A minibinder against an MBL fold metallo-hydrolase

A phenylalanine at the end of a helix, next to a methionine, stands out at this site on the target, an MBL fold metallo-hydrolase from Bacteroidaceae. Nearby lie a tryptophan, a loop with a second phenylalanine, and some histidines and acidic side chains. The binder has 93 residues. All structures and outcomes here come from computational predictions of the interface, not from measurement.

Target sequence: MKIKKFEFNMFPVNCYVLSDETKEAVIIDAGCFYEEEKQALKRYIDSNNLTVKHLLNTHLHLDHIFGNPFLLQEYGLKAEANQADEFWLEQAPAQSRMFGFQLPEAPVPLGKYICDGDIITF

Starting binder: SREERLASPARRALRAAQRELGPRVSLRLRRERDPRTGRRRRVLEIRKGGRRARVVAPGDDDDDGFDFLVSFLSSKSPEALARFIRFLLRRPQ

Computed backbone of the complex, before any changes:
């Protein structure tokens, strides 16, 4: 098991990429906001020939989801998260304006709900 | 008095962030009138010398924005919140 940690955005937030010898990977909390952050994540995935099986969010405050639209566009990944947090997605544009900036992209829907205690295998 | 108070966790987070930022940074939660709607709203004002930043949450009649601000402030470590406040202060006015 290899763990790559990124520190992303202005808040800031940790993003984790977990992978193993099979080259299958899981991304947790893709907070990439700036273009160079998005490209750094993409370069890591591509140059290591990773196949991302899951994109997970530990919670859905705006600072943890900035990169989800990018990963949907580049890899077709849809985030998986607890349904109880889903309401934050629709509030993210208003929250970014509260802090005086605009989201780089509009929030995208979750692909799957996960529950506390669920086991994610890859 | 009846002055505005953050929820206890958010107030603790702001005090801890104040320690990280030093005495020259001022953090104040204020109420003001929205000039477009006339409704009261809460504003976190951040000042350092001539620099100013504002985080505007909807007022008492729209608790969703203030609830988020409280949740956000209480979820951050003092170090992370201080880094974010410094980011806000560096932005153009």
């Amino acid at each position: 098991m290899k763990i790559k940690k990124f520190e992303f955005n202005m808040f800031p937030v940790n993003c984790y990429v977990l992978s193993d010898e099979t080259k299958e990977a899981v991304i947790i909390d893709a907070g990439c906001f700036y273009e160079e952050e998005k490209q750094a994540l993409k370069r890591y995935i591509d140059s290591n020939n990773l196949t991302v099986k899951h994109l997970l969010n530990t919670h859905l405050h705006l600072d943890h989801i900035f990169g989800n639209p990018f990963l949907l566009q580049e890899y077709g990944l849809k985030a998986e998260a607890n349904q109880a947090d889903e309401f934050w997605l629709e509030q993210a544009p208003a929250q970014s304006r509260m802090f005086g900036f605009q989201l780089p992209e509009a929030p995208v829907p979750l692909g799957k709900y996960i529950c506390d205690g669920d086991i994610i295998t890859f | 008095s009846r002055e505005e108070r953050l929820a206890s966790p958010a107030r603790r987070a702001l005090r801890a962030a104040q320690r990280e930022l030093g005495p020259r940074v001022s953090l104040r939660l204020r109420r003001e009138r929205d000039p477009r709607t006339g409704r009261r709203r809460r504003v976190l004002e951040i000042r350092k010398g001539g620099r100013r930043a504002r985080v505007v949450a909807p007022g008492d009649d729209d608790d969703d924005g203030f609830d988020f601000l409280v949740s956000f402030l209480s979820s951050k470590s003092p170090e992370a919140l201080a880094r974010f406040i410094r980011f806000l202060l560096r932005r153009p006015q």

Each trial makes two swaps in the incumbent, the best design so far, and is compared with it. The starting binder is the first incumbent.

Trial 1 tries F68D with R83L, and predicted binding drops sharply. The binder's Phe68, in helix 2, rests against the target's His61, Leu62, Trp88, Gln95, Met98 and Phe99. Its Arg83, in helix 3, forms a salt bridge with the target's Glu7 and touches Pro12. The variant cannot be placed reliably, so its contacts are unknown, but it plausibly suffers both from a charge in a largely nonpolar patch and from losing the bridge.

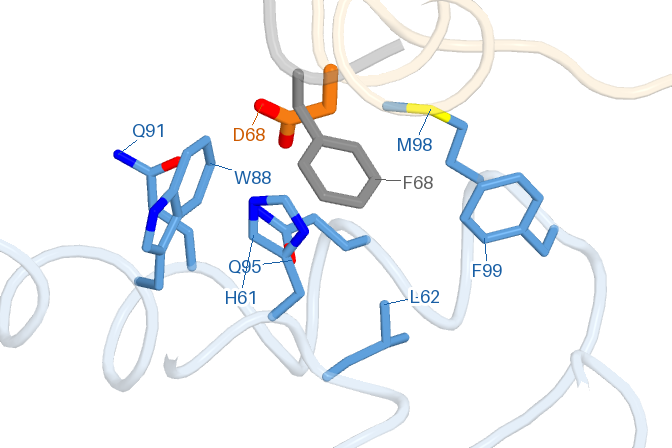
F68D, with the variant laid onto the earlier design's pose, shows the old side chain in gray, the new one in orange and target residues including Trp88, Met98 and Phe99 in blue. Only one of the repeated predictions is pictured each time, with dashes for its possible hydrogen bonds; the text goes by what most predictions agree on, which may be fewer bonds.

In trial 2, one would expect L69Q with K76F to bind much more weakly. The binder's Leu69, in helix 2, has no lasting target contact. Its loop residue Lys76 lies along the target's Phe11 and pairs with Asp63. Phenylalanine could keep the nonpolar contact but not the charge pair, a possible cost, though no dependable pose emerges to confirm it.

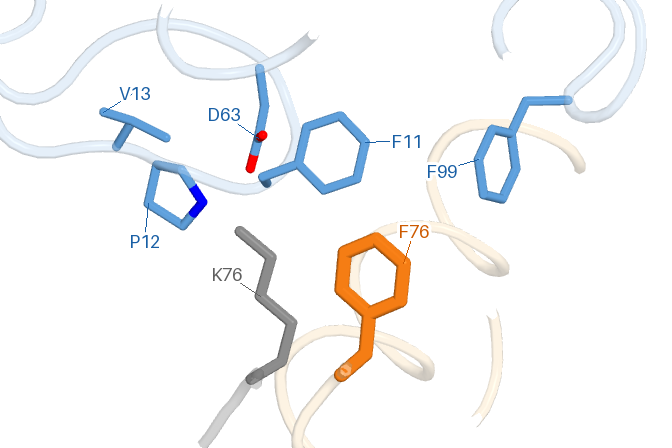
K76F is shown with the target's Phe11, Pro12 and Asp63.

Trial 3 models V56I with F87L, which appears to impair binding. The binder's Val56, in strand 3, only grazes the target's Met98, while its Phe87, in helix 3, leans on the target's Met10. Methionine sulfur sits well against aromatic rings, and leucine may be a poorer partner. The variant's position is uncertain, and either swap could be responsible.

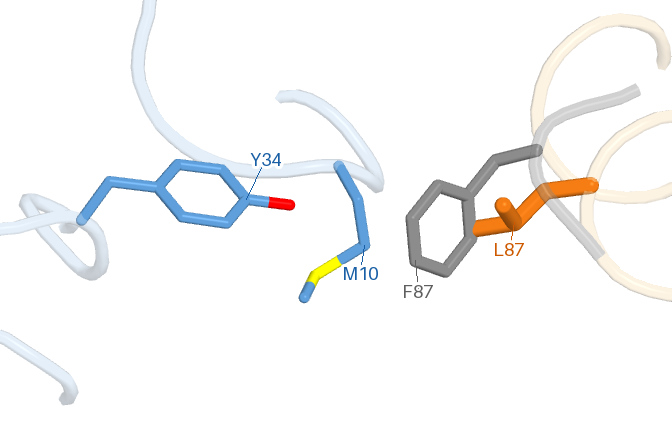
F87L is shown with the target's Met10 and Tyr34.

In trial 4, F68W with S71E is predicted to bind worse than the incumbent. Tryptophan keeps binder position 68 aromatic but may be too bulky for the space beside the target's Trp88 and Phe99. The binder's Ser71, also in helix 2, just brushes the target's His61, and glutamate adds length and charge there. With no trustworthy pose, the two effects cannot be separated.

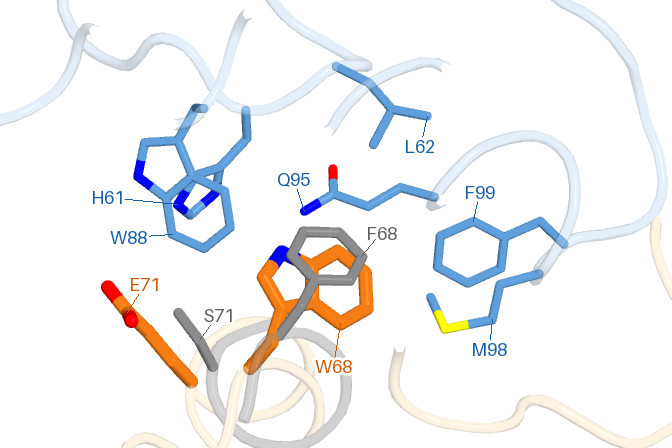
F68W and S71E are shown with the target's His61, Trp88, Met98 and Phe99.

For trial 5, S71E with F87L, computed binding deteriorates greatly. The pair alters the binder beside the target's His61 and removes the ring from Met10, and the complex is left unresolved. Each swap has already appeared in a milder setback, so their costs may add up, although neither is tested alone.

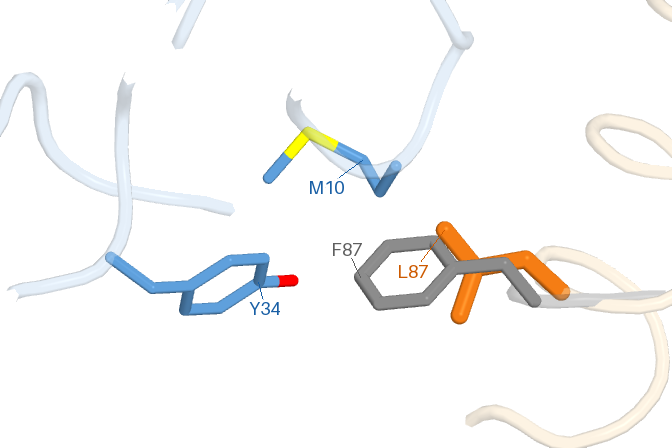
F87L is shown beside the target's Met10 and Tyr34.

In trial 6, L69G with R83K performs worse than the incumbent in the prediction, and its placement is unclear. Lysine keeps the positive charge at binder position 83 but is shorter than arginine and may meet the target's Glu7 less well. Glycine at 69 removes no steady contact, yet its flexibility could loosen helix 2.

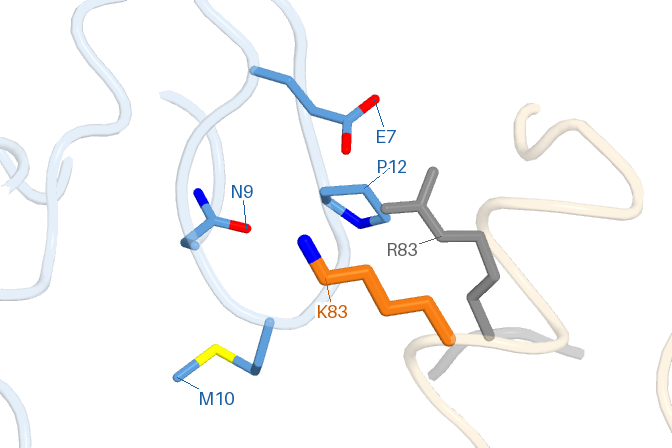
R83K is shown with the target's Glu7, Met10 and Pro12.

Trial 7 tries F68W with F87I, and modelled binding falls steeply. The binder gains a larger ring facing the target's Trp88 and Phe99 and loses the ring facing Met10. No settled pose results. Crowding at one position and thinner packing at the other would fit the earlier trials.

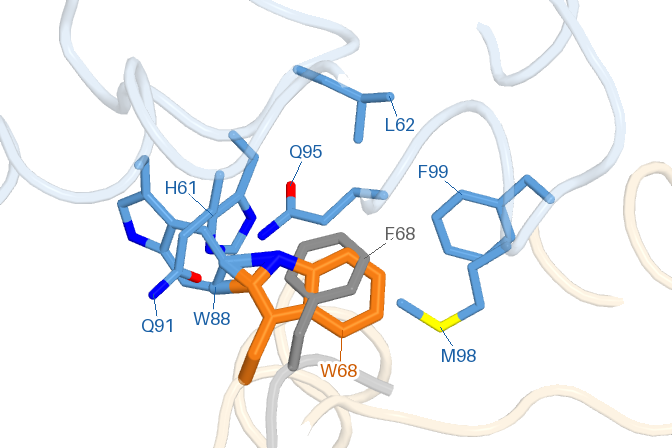
F68W is shown with the target's Leu62, Trp88, Met98 and Phe99.

In trial 8, K76H with R83K would be expected to bind more weakly. Both swaps alter binder residues that form salt bridges, to the target's Asp63 and Glu7 respectively. Histidine is shorter than lysine and mostly neutral, while lysine lacks arginine's broad, flat tip. Weaker charge pairing is a reasonable guess, but the new contacts cannot be read reliably.

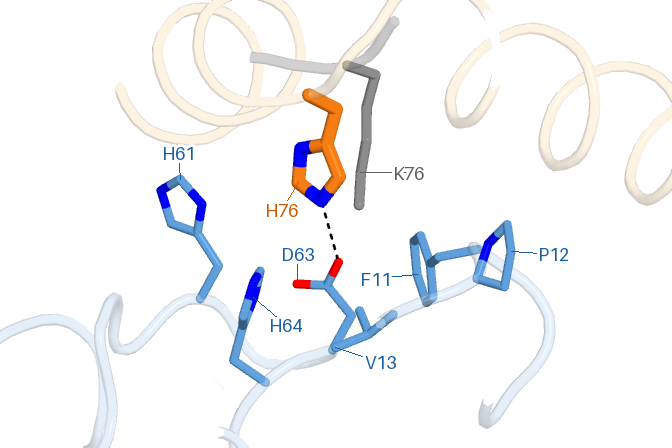
K76H is shown with the target's Phe11, His61, Asp63 and His64.

Trial 9 models F68D with R91Y, which appears to impair binding severely. The binder's Arg91, in a loop, hydrogen-bonds to the backbone of the target's Phe99 and Gly100 and rests on Gly100. Tyrosine is unlikely to reproduce those bonds, and aspartate again removes the broadly contacting ring at binder position 68. The variant finds no clear seat, and the blame cannot be divided.

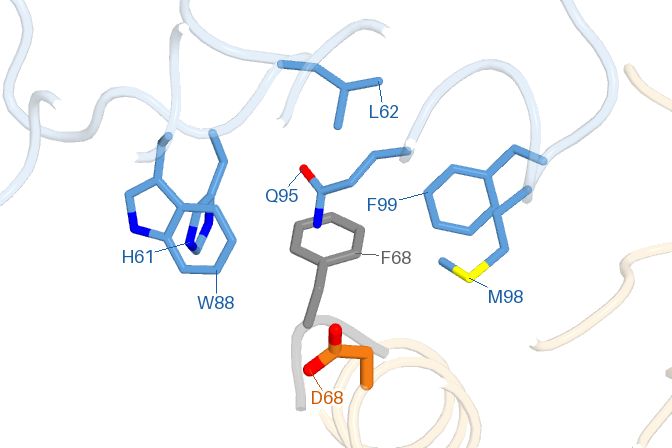
F68D is shown with the target's His61, Trp88, Met98 and Phe99.

In trial 10, F72N with R83M is predicted to bind far worse. The binder's Phe72, in helix 2, touches the target's Phe11 and Phe99, and small, polar asparagine seems a poor filler between those rings. Methionine at 83 might still cover the target's Pro12 but offers Glu7 no charge. Both readings are inferences, since the pose is unreliable.

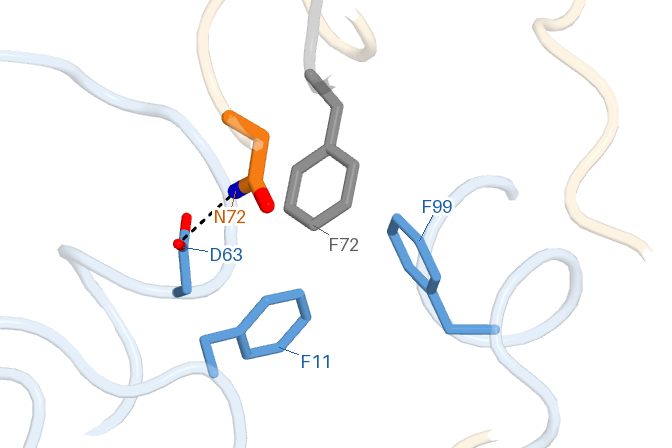
F72N is shown with the target's Phe11, Asp63 and Phe99.

For trial 11, A57S with R83M, modelled binding deteriorates markedly, and the binder cannot be located with confidence. Its Ala57, in strand 3, makes only glancing contact with the target's Met98, and serine adds just a hydroxyl. The lost bridge to the target's Glu7 is the likelier cause, though serine could also disturb the strand.

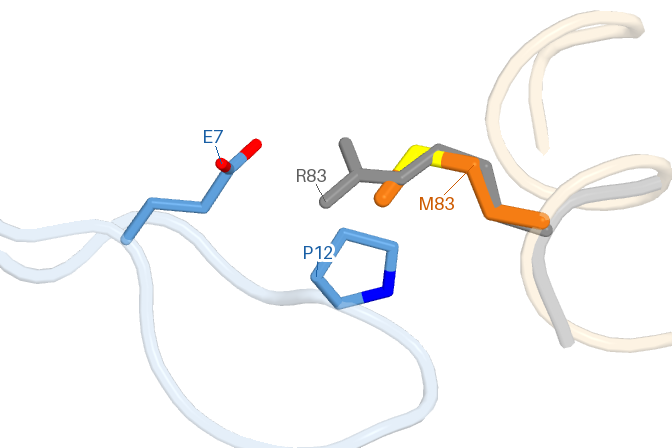
R83M is shown with the target's Glu7 and Pro12.

In trial 12, K76S with R91E performs far worse than the incumbent in the model. Serine at binder position 76 cannot form a salt bridge with the target's Asp63 and offers Phe11 little surface. Glutamate at 91 cannot donate hydrogen bonds to the target backbone as arginine can. Either loss might explain why no firm pose appears.

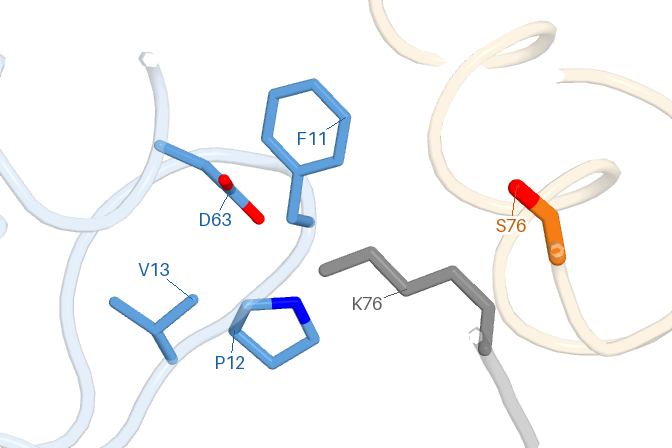
K76S is shown with the target's Phe11, Pro12 and Asp63.

Trial 13 tries S75E with R90N, and predicted binding rises. The binder's Ser75, in helix 2, only skims the target's His61, whereas the longer glutamate hydrogen-bonds to it. Binder position 90, in helix 3, makes no steady contact before or after. The new bond is the visible candidate for the gain, although R90N could act indirectly. Both swaps are kept, and this variant replaces the starting binder as the incumbent.

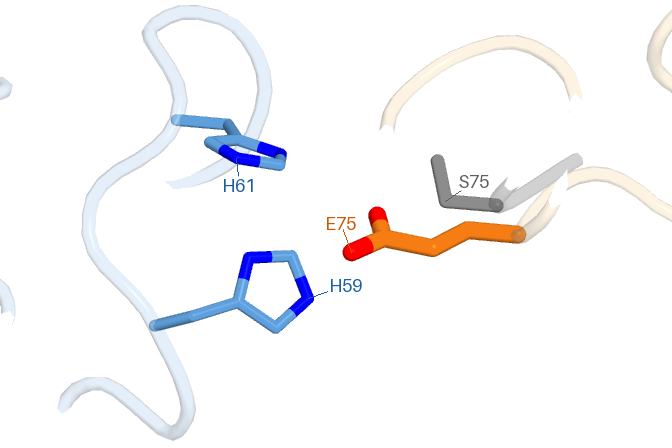
S75E is shown with the target's His59 and His61.

In trial 14, one would expect V55I with F68W to bind far more weakly. The binder's Val55, in strand 3, sits against the target's Met98 and Phe99, which Phe68 also touches. Enlarging both side chains may overfill that shared space, though the pose is too uncertain to show it. Tryptophan at 68 has now fared badly with three different partners, and the incumbent stays.

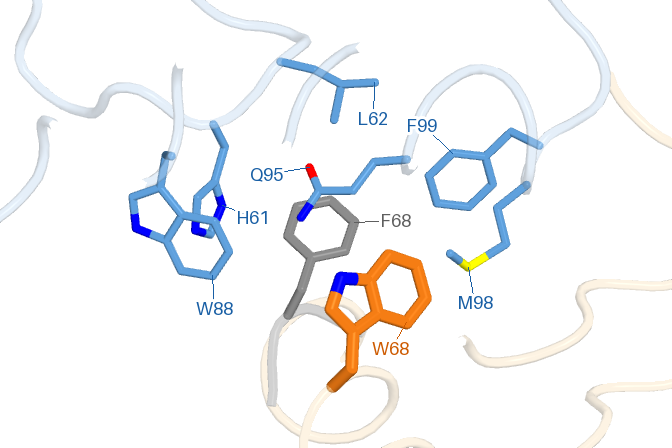
F68W is shown with the target's Trp88, Gln95, Met98 and Phe99.

Trial 15 models F72Y with A80V, which appears to impair binding. Tyrosine at binder position 72 still meets the target's Phe11 and Phe99. Valine at 80, in helix 3, grazes the target's Phe11 and Pro12 just as alanine does. The contacts do not explain the decline. A partly buried hydroxyl or a branched residue in a helix could carry a cost, and neither swap is kept.

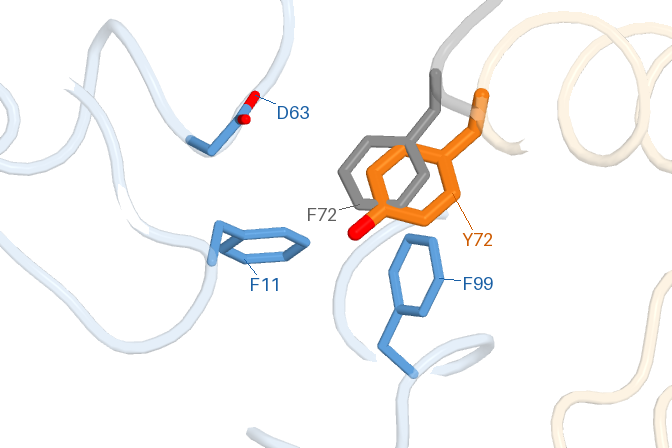
F72Y is shown with the target's Phe11, Asp63 and Phe99.

In trial 16, D64I with F84I is predicted to bind better than the incumbent. The binder's Asp64, in helix 2, has no stable contact, but isoleucine there packs against the target's own Phe87, Trp88 and Gln91. In helix 3, the binder's Phe84 touches the target's Met10, Phe11 and Phe99, while isoleucine keeps only Phe11. Elsewhere, the binder's Leu69 now meets the target's Met98, and its Lys76 gains a hydrogen bond to the Phe11 backbone.

The new nonpolar contact at 64 may outweigh the losses at 84, or the smaller residue may let the binder settle differently. Neither swap can take sole credit, and both pass into the new incumbent.

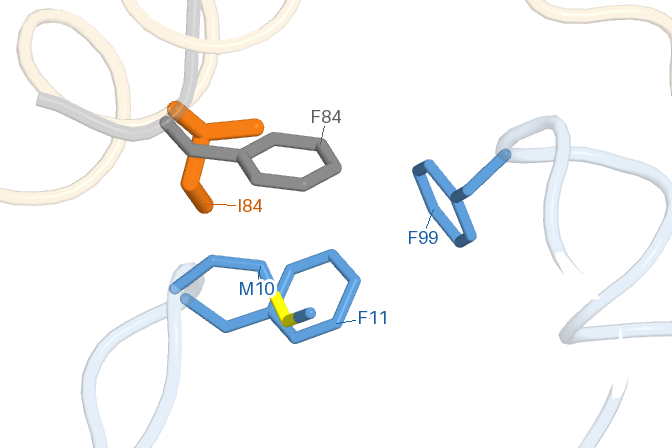
F84I is shown with the target's Met10, Phe11 and Phe99.

For trial 17, S8R with D63G, computed binding improves. The binder's Ser8 is in helix 1, and its Asp63, distinct from the target residue of that number, is in a loop. Neither position holds a target contact before or after, so contacts do not account for the gain. A more positive net charge or a more flexible loop might help. Both swaps are carried forward.

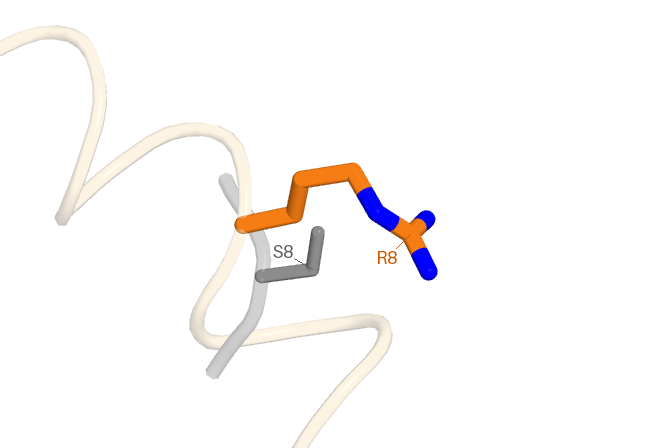
S8R is shown with no target residue close enough to be drawn.

This variant is the best design overall. It carries S8R, D63G, D64I, S75E, F84I and R90N, and is predicted to bind far better than the starting binder, with a confidently modelled interface.

Final binder: SREERLARPARRALRAAQRELGPRVSLRLRRERDPRTGRRRRVLEIRKGGRRARVVAPGDDDGIGFDFLVSFLSEKSPEALARIIRFLLNRPQ

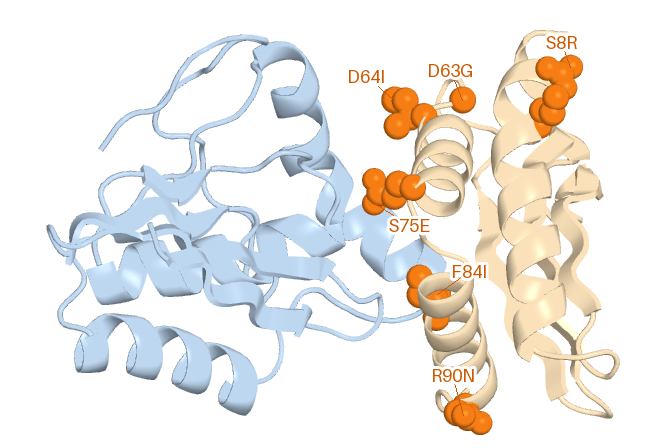
The whole final complex shows the target in pale blue, the binder in pale orange and the side chains that differ from the start as orange spheres.

The predictions favor a closely fitted nonpolar core. In the final model, the binder's Phe68 spans the target's His61, Leu62, Trp88, Gln95, Met98 and Phe99, and its Phe72 links Phe11 with Phe99. The binder's Val55, Pro58 and Leu88 add packing around the target's Met98 and Phe99, Ile64 covers Trp88 and Gln91, and Phe87 covers Met10. Isoleucine suffices at binder position 84, against the target's Phe11, at least alongside Ile64.

Around that core, the predictions favor long, positive side chains on the binder: Lys76 for the target's Asp63 and the backbone of Phe11 and Pro12, Arg83 for Glu7, and Arg91 for the Phe99 backbone. Glu75 arrives with a gain, but its bond to the target's His61 is not among the final model's steady contacts, so its role is less sure.

Because every swap comes with a partner, the cautions are provisional. The predictions argue against replacing the binder's phenylalanines at 68, 72 and 87, whether with larger rings at 68 and 72, polar side chains at those two positions or aliphatic ones at 87. They also argue against removing the positive charges at 76, 83 and 91, and even against lysine in place of Arg83.